Nanobody variants against a Vibrio transcriptional regulator

The target comes from a Vibrio transcriptional regulator containing an amidase domain and an AraC-type DNA-binding HTH domain.

Target sequence: MKQHQIALIALDNISAFHLSVPCLVFQDVFVDQTPAFHLTICSENASAVSLSTGFQASVTYGLEAVDNADIVIVPSWPNTLPEPSELLLTKLRAAHQKGATIVGLCLGAYALAKAGLLDGKRATTHWGFQDAFQAEFPNVIVDCDPLFIDEHQIITSAGTAASLDCCLHIVRSMRE

Starting nanobody, numbered sequentially: EVQLVESGGGLVQAGGSLRLSCVASGIISNLDNMAWYRQPPGNERDWVATIWGGKTVYADSVKGRFTVSRDNAKNTLYLQMNSLEPEDTATYYCWDFEEEIWGQGTLVTVSS

Co-folded model of the target and the binder:
């Protein structure tokens, strides 16, 4: 069984909750006694990031971890909505073009939209940003009623507990 | 405890202007993730504008007529409403994303 490579993007001031959910879900999934996933936490500068709860997390991998990932997860976005770097956007687009599944948990959909990956697709995000998100990205079909939306290579989820449901969905889809 | 209090509503003739205030009290962020909504009589709450990440985004129905601003020293978010029309009649609410709370609302009535 091929082990799925996950790149999890860490950012300064990112939600500690949304960063931790993929770590929790993907760490203990086995197929025929083999780990089904390998999760790498990465950041743009391969350096410590500050989390929203006041923790610091050491991150030793840069965005090169995205280059060969099967799944790339943007686990939220800082609520000040800093512009994503062109490097990050280029990495997301390249990964998608190579066939990786790109996942935006909660406000992570903002980075996917900025990369142009949501154009013409259904997407969800935190309900409190639904209207502003739709207005800023008019070519995205924003729908915040579902907990998550799977558009094949693009998966978006609502915030908080919905991100857990989204990650469990990814696990279930790999059991095929 | 964080509270939001809107004020500045009232009766105004069509074509007129009003400025609404939303004062935030308690533990306050930088007013960077807040919104204005309105509820017309007998209707659902409609989005008016959001300030997020130093940007302001407006509903098409108010774009060019309404302006959001803030005064962080006073913990106050403003909605400047110009060229008011009867369709702008509603109770106006501010909303804070971080705390997920609403204000109590302020009534704006625009007469013909």
């Amino acid at each position: 069984m091929k082990q799925h490579q996950i790149a999890l993007i860490a950012l300064d001031n990112i939600s500690a909750f949304h960063l931790s959910v993929p770590c929790l879900v993907f760490q203990d999934v086995f197929v025929d006694q083999t780990p089904a996933f390998h999760l790498t936490i990465c950041s743009e500068n391969a350096s410590a990031v500050s989390l929203s709860t006041g923790f610091q997390a050491s991150v030793t991998y840069g965005l090169e971890a995205v280059d060969n990932a099967d799944i790339v997860i943007v686990p939220s976005w800082p609520n000040t909505l800093p512009e994503p770097s062109e490097l990050l956007l280029t990495k997301l687009r390249a990964a998608h073009q190579k066939g990786a599944t790109i996942v935006g948990l909660c406000l992570g959909a903002y980075a996917l939209a900025k990369a142009g990956l949501l154009d013409g697709k259904r997407a969800t995000t935190h309900w409190g940003f639904q209207d502003a998100f739709q207005a800023e990205f008019p070519n995205v079909i924003v729908d915040c009623d579902p907990l998550f939306i799977d558009e094949h290579q693009i998966i978006t989820s609502a915030g908080t507990a919905a991100s857990l449901d989204c990650c469990l969905h990814i696990v279930r889809s790999m059991r095929e | 405890e964080v509270q939001l209090v809107e004020s500045g509503g009232g009766l105004v003739q069509a074509g007129g202007s009003l400025r609404l205030s939303c004062v935030a009290s308690g533990i306050i962020s930088n007013l960077d993730n807040m919104a204005w909504y309105r509820q017309p009589p007998g209707n659902e709450r409609d989005w008016v504008a959001t300030i997020w990440g130093g940007k302001t985004v407006y509903a098409d129905s108010v774009k060019g007529r309404f302006t959001v601003s803030r005064d962080n020293a006073k913990n106050t978010l403003y909605l400047q409403m110009n060229s008011l029309e009867p369709e702008d009649t509603a109770t106006y609410y501010c909303w804070d994303f971080e705390e997920e709370i609403w204000g109590q609302g302020t009534l704006v009535t625009v007469s013909s």

All the structures and binding effects we discuss come from computation, and none from measurement.

We begin with W52->N in the binder's CDR2, where the tryptophan rests against the target's L81 and F129. Should we adopt it, the target is predicted to be held far more weakly. No reliable pose emerges. In these surroundings, a small polar amide probably leaves a greasy patch poorly covered.

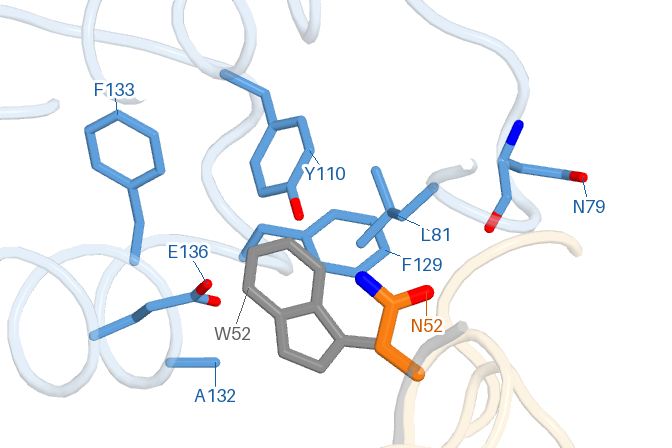
W52->N overlaid on the earlier pose near target L81 and F129, with the old side chain gray, the new one orange and target residues blue. Throughout, dashed lines are the polar contacts of just the one model drawn; only those that persist from model to model count as bonds in the text.

Next we pair E98->Q with E100->V in CDR3, where the glutamates hydrogen-bond to the target's N79 and H126, respectively. Binding is expected to fall sharply relative to the working design, still our starting sequence. The complex becomes uncertain. Two negative charges disappear and valine cannot make a side-chain hydrogen bond, but we cannot apportion the blame.

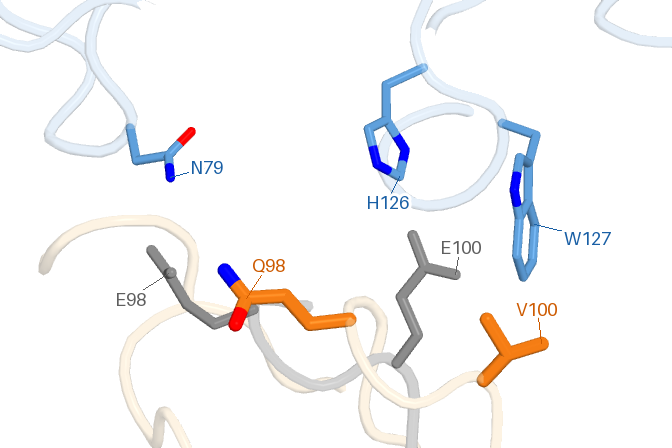
E98->Q and E100->V beside target N79, H126 and W127.

Also in CDR3, F97->N replaces a ring lying against the target's H126, G128 and F129. The prediction flags a large loss of affinity. With no dependable pose to inspect, we can only infer that this spot needs nonpolar bulk.

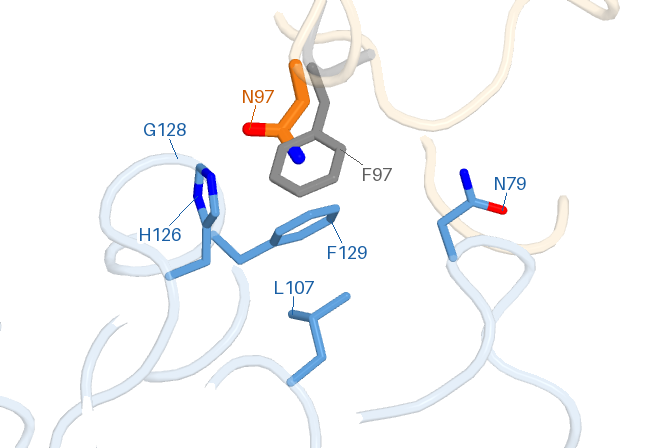
F97->N overlaid on the earlier pose near target H126, G128 and F129.

Back in CDR2, K55->Y replaces a lysine that hydrogen-bonds to the target's Y110 and forms a salt bridge with E136, while sitting near the positive K114. The computed verdict is essentially unchanged binding, so we keep lysine. Tyrosine leans on the target's L81 instead. That contact, with relief from charge repulsion, may offset the lost polar bonds.

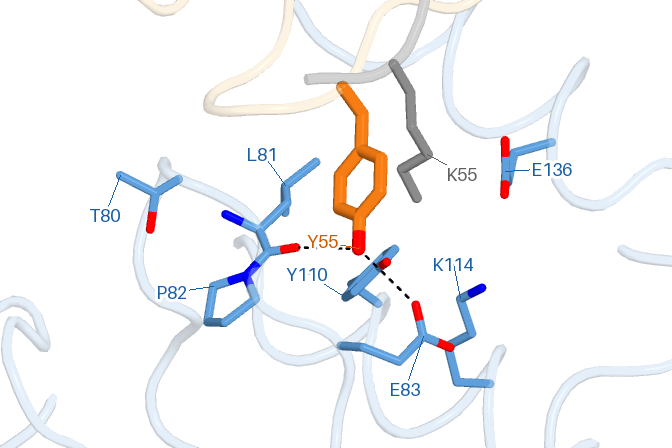
K55->Y among target L81, Y110, K114 and E136.

Now we combine W52->A and F97->L, removing two aromatics that both touch the target's F129. With this pair, the target is predicted to be held about as tightly, and the working design stands. Alanine meets the target's T80 and L81, while leucine covers G128 and F129. Smaller nonpolar side chains apparently suffice, at least together.

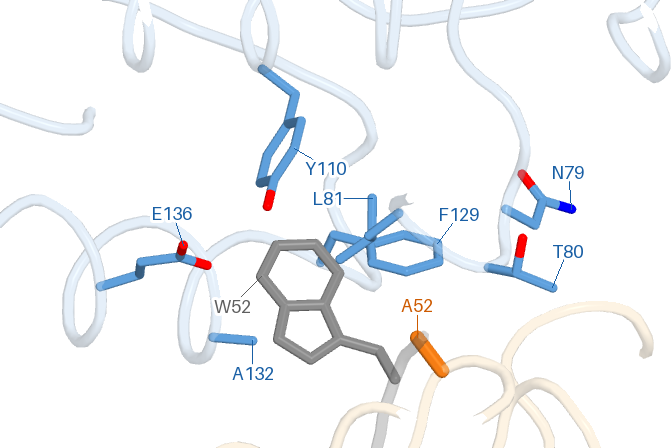
W52->A near target T80, L81 and F129.

T50->I changes a CDR2 threonine that touches the target's helical A132. We expect binding to stay about level, and we leave it aside. Isoleucine reaches both D131 and A132, and the pose shifts. The binder's Y37, F97 and E98 gain packing, but W47 loses A132, W95 loses W127 and K55 loses its salt bridge. These changes seem to cancel.

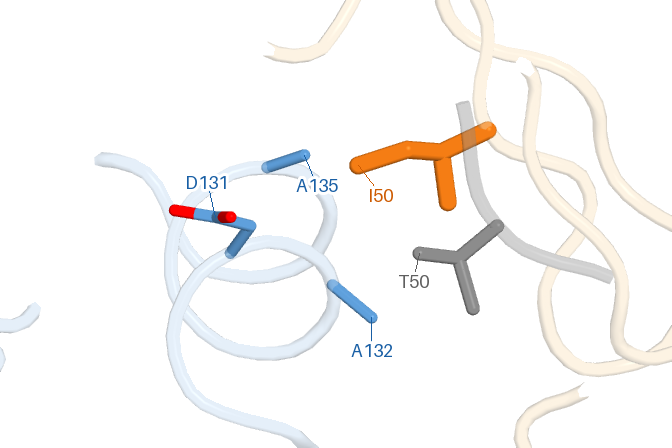
T50->I beside target D131, A132 and A135.

We then take F97->L alone, replacing the ring against the target's H126, G128 and F129. The calculation signals little effect on affinity, so phenylalanine stays. Leucine gives up H126 but retains the other two contacts, suggesting that hydrophobic character matters more here than aromaticity.

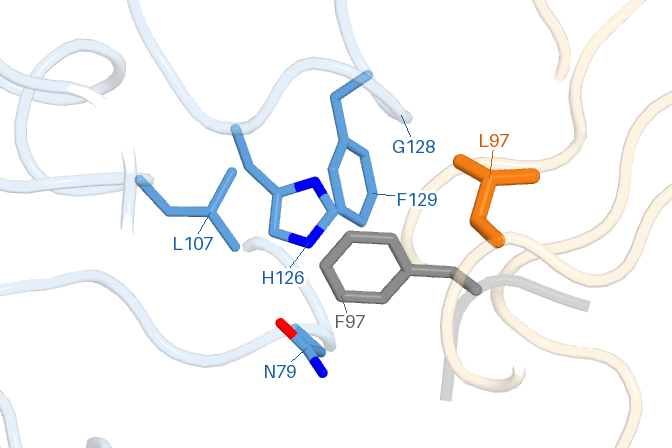
F97->L near target H126, G128 and F129.

F97->Y adds a hydroxyl to that same ring. The predicted verdict is greatly reduced binding, and the binder cannot be placed with confidence. Since leucine is tolerated and asparagine is not, the site likely has little room for extra length or a buried polar group.

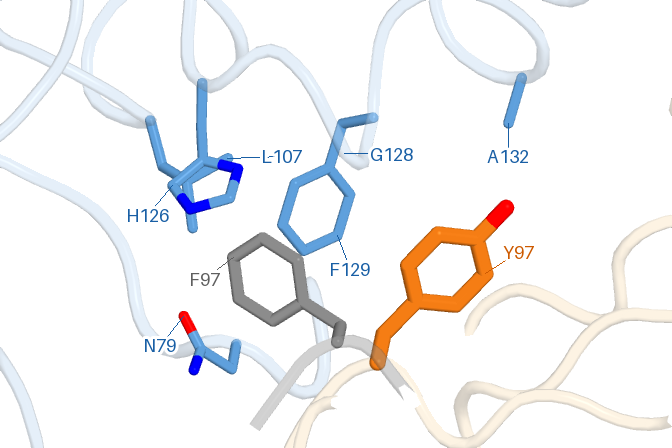
F97->Y among target N79, L107, H126, G128 and F129.

In CDR2, G53->D replaces a glycine that just grazes the target's T80. If we make this replacement, the modelled grip becomes much weaker. No convincing arrangement results. Aspartate may crowd the target's loop, or the binder's turn may need glycine's flexibility.

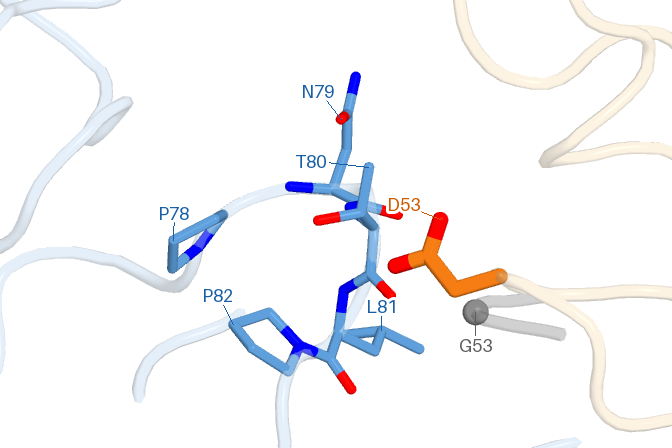
G53->D overlaid on the earlier pose near target N79, T80 and L81.

W52->I puts a branched aliphatic group in place of the ring touching the target's L81 and F129. Binding is expected to remain roughly level, so we do not carry it forward. Isoleucine contacts the target's T80 and L81, and the binder's F97 picks up N79. These contacts may compensate for leaving F129.

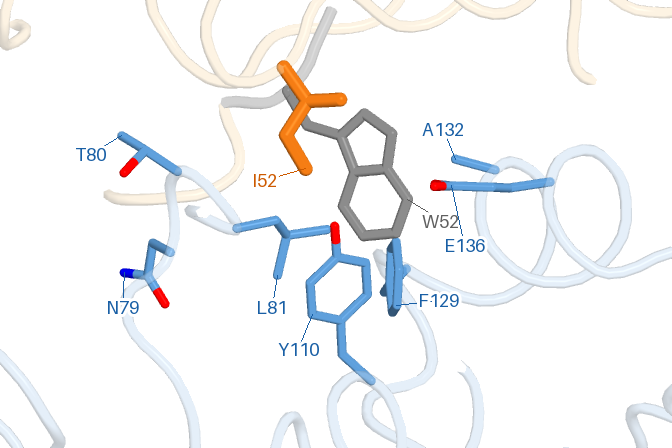
W52->I near target T80, L81 and F129.

E100->M removes the CDR3 carboxylate that hydrogen-bonds to the target's H126. Here the forecast is a steep drop in affinity, with no trustworthy pose. Methionine has similar length but no charge, so the polar bond to histidine is probably important. Its loss alone could explain the earlier result with both glutamates replaced.

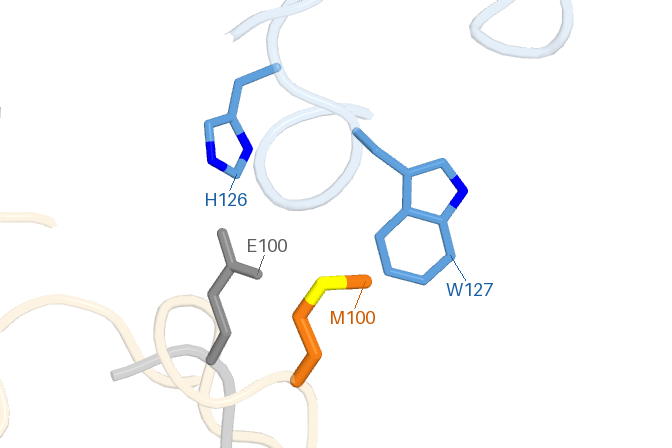
E100->M beside target H126 and W127.

W52->F puts a smaller ring where tryptophan meets the target's L81 and F129. The computed verdict is improved binding, and this becomes the working design. Phenylalanine keeps both contacts and adds the target's A132, while the binder's D32 reaches T80 and F97 reaches N79. The compact ring may let the surfaces settle closer.

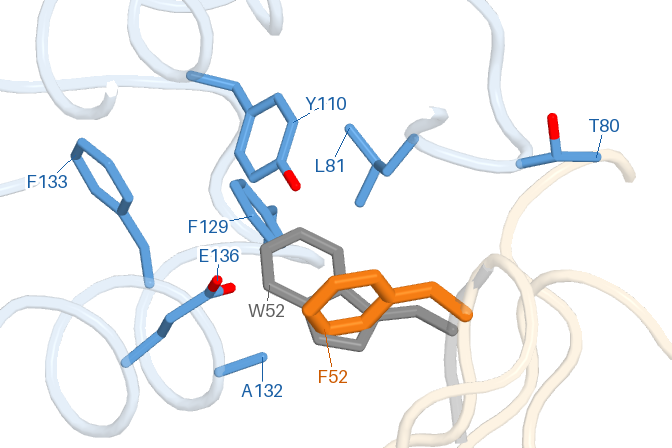
W52->F among target L81, F129 and A132.

On this background we combine K55->I and F97->Y. The lysine pairs with the target's E136 near K114, and the phenylalanine now touches N79, L107, H126 and G128. With both replacements, the target is predicted to be held far more loosely, and we discard them. The pose is unresolved. Tyrosine at 97 was already costly alone, so we learn little about isoleucine at 55.

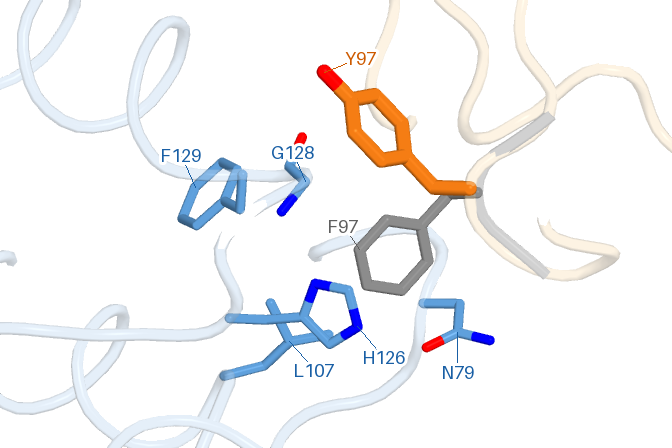
F97->Y overlaid on the earlier pose near target N79, L107, H126 and G128.

Next comes N33->F in CDR1 together with E99->S in CDR3. The asparagine hydrogen-bonds to the backbone of the target's N79, while the glutamate has no lasting target contact. Binding is expected to increase, and both enter the working design. The new ring lies against the target's N79, L81, L107 and F129, and serine makes no consistent contact. The binder's F52 also gains E136, W95 gains H126 and W102 gains W127. Filling a hydrophobic patch is a plausible explanation, though removing a charge may contribute, and neither replacement is tested alone.

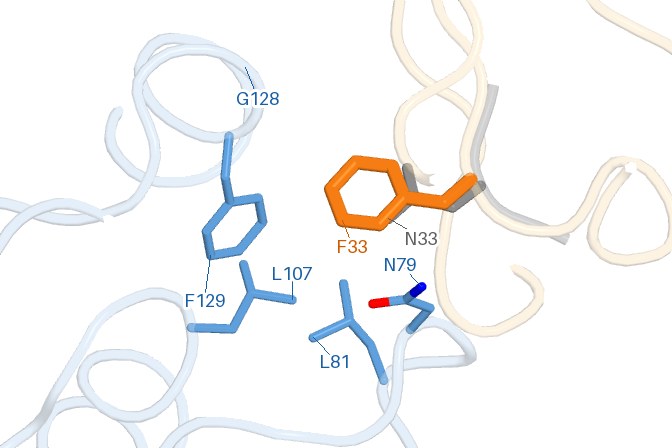
N33->F among target N79, L81, L107 and F129.

F52->N replaces the ring that now touches the target's L81, F129, A132 and E136. The prediction points to an affinity gain, and we adopt it. Asparagine hydrogen-bonds to the backbone of the target's N79 and sits against T80 and L81. The binder's V57 gains A132, although F33 loses L81 and G53 loses a backbone hydrogen bond with T80.

Recall that asparagine here was very costly in the starting nanobody. The likely difference is that F33 now covers the target's F129, freeing position 52 to take over the backbone bond that N33 used to make. In effect, the aromatic and the amide trade places.

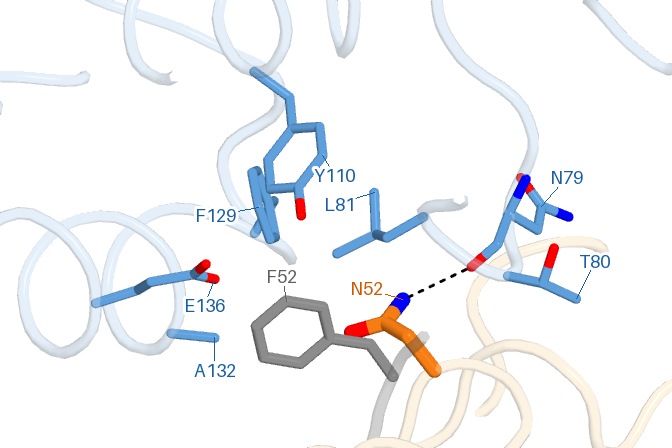
F52->N near target N79, T80 and L81.

This is our best design overall. It carries N33->F, W52->N and E99->S, and is predicted to bind far better than the start, with a confidently modelled interface.

Final sequence: EVQLVESGGGLVQAGGSLRLSCVASGIISNLDFMAWYRQPPGNERDWVATINGGKTVYADSVKGRFTVSRDNAKNTLYLQMNSLEPEDTATYYCWDFESEIWGQGTLVTVSS

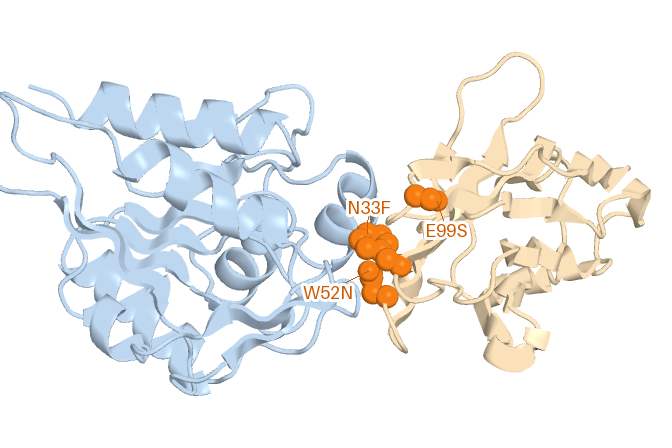
The whole final complex, with the target pale blue, the binder pale orange and side chains that differ from the start as orange spheres.

So what does this target want? The predictions favor nonpolar cover over its L107 and F129, with hydrogen bonds to the neighboring loops. On the binder, that means phenylalanine at 33 paired with asparagine at 52, phenylalanine at 97 (leucine is tolerated in the starting background), and glutamate at 100 facing the target's H126. Around these, the binder's E98 bonds to N79, K55 bonds to Y110 and E136, W95 and W102 meet W127, and W47, T50 and V57 rest on the helix bearing A132. Several of these supporting positions are never varied.

The predictions argue against asparagine or tyrosine at 97, aspartate at 53 and nonpolar replacements at 100. They favor asparagine at 52 only in the design carrying F33 and S99, so judge each side chain together with its neighbors.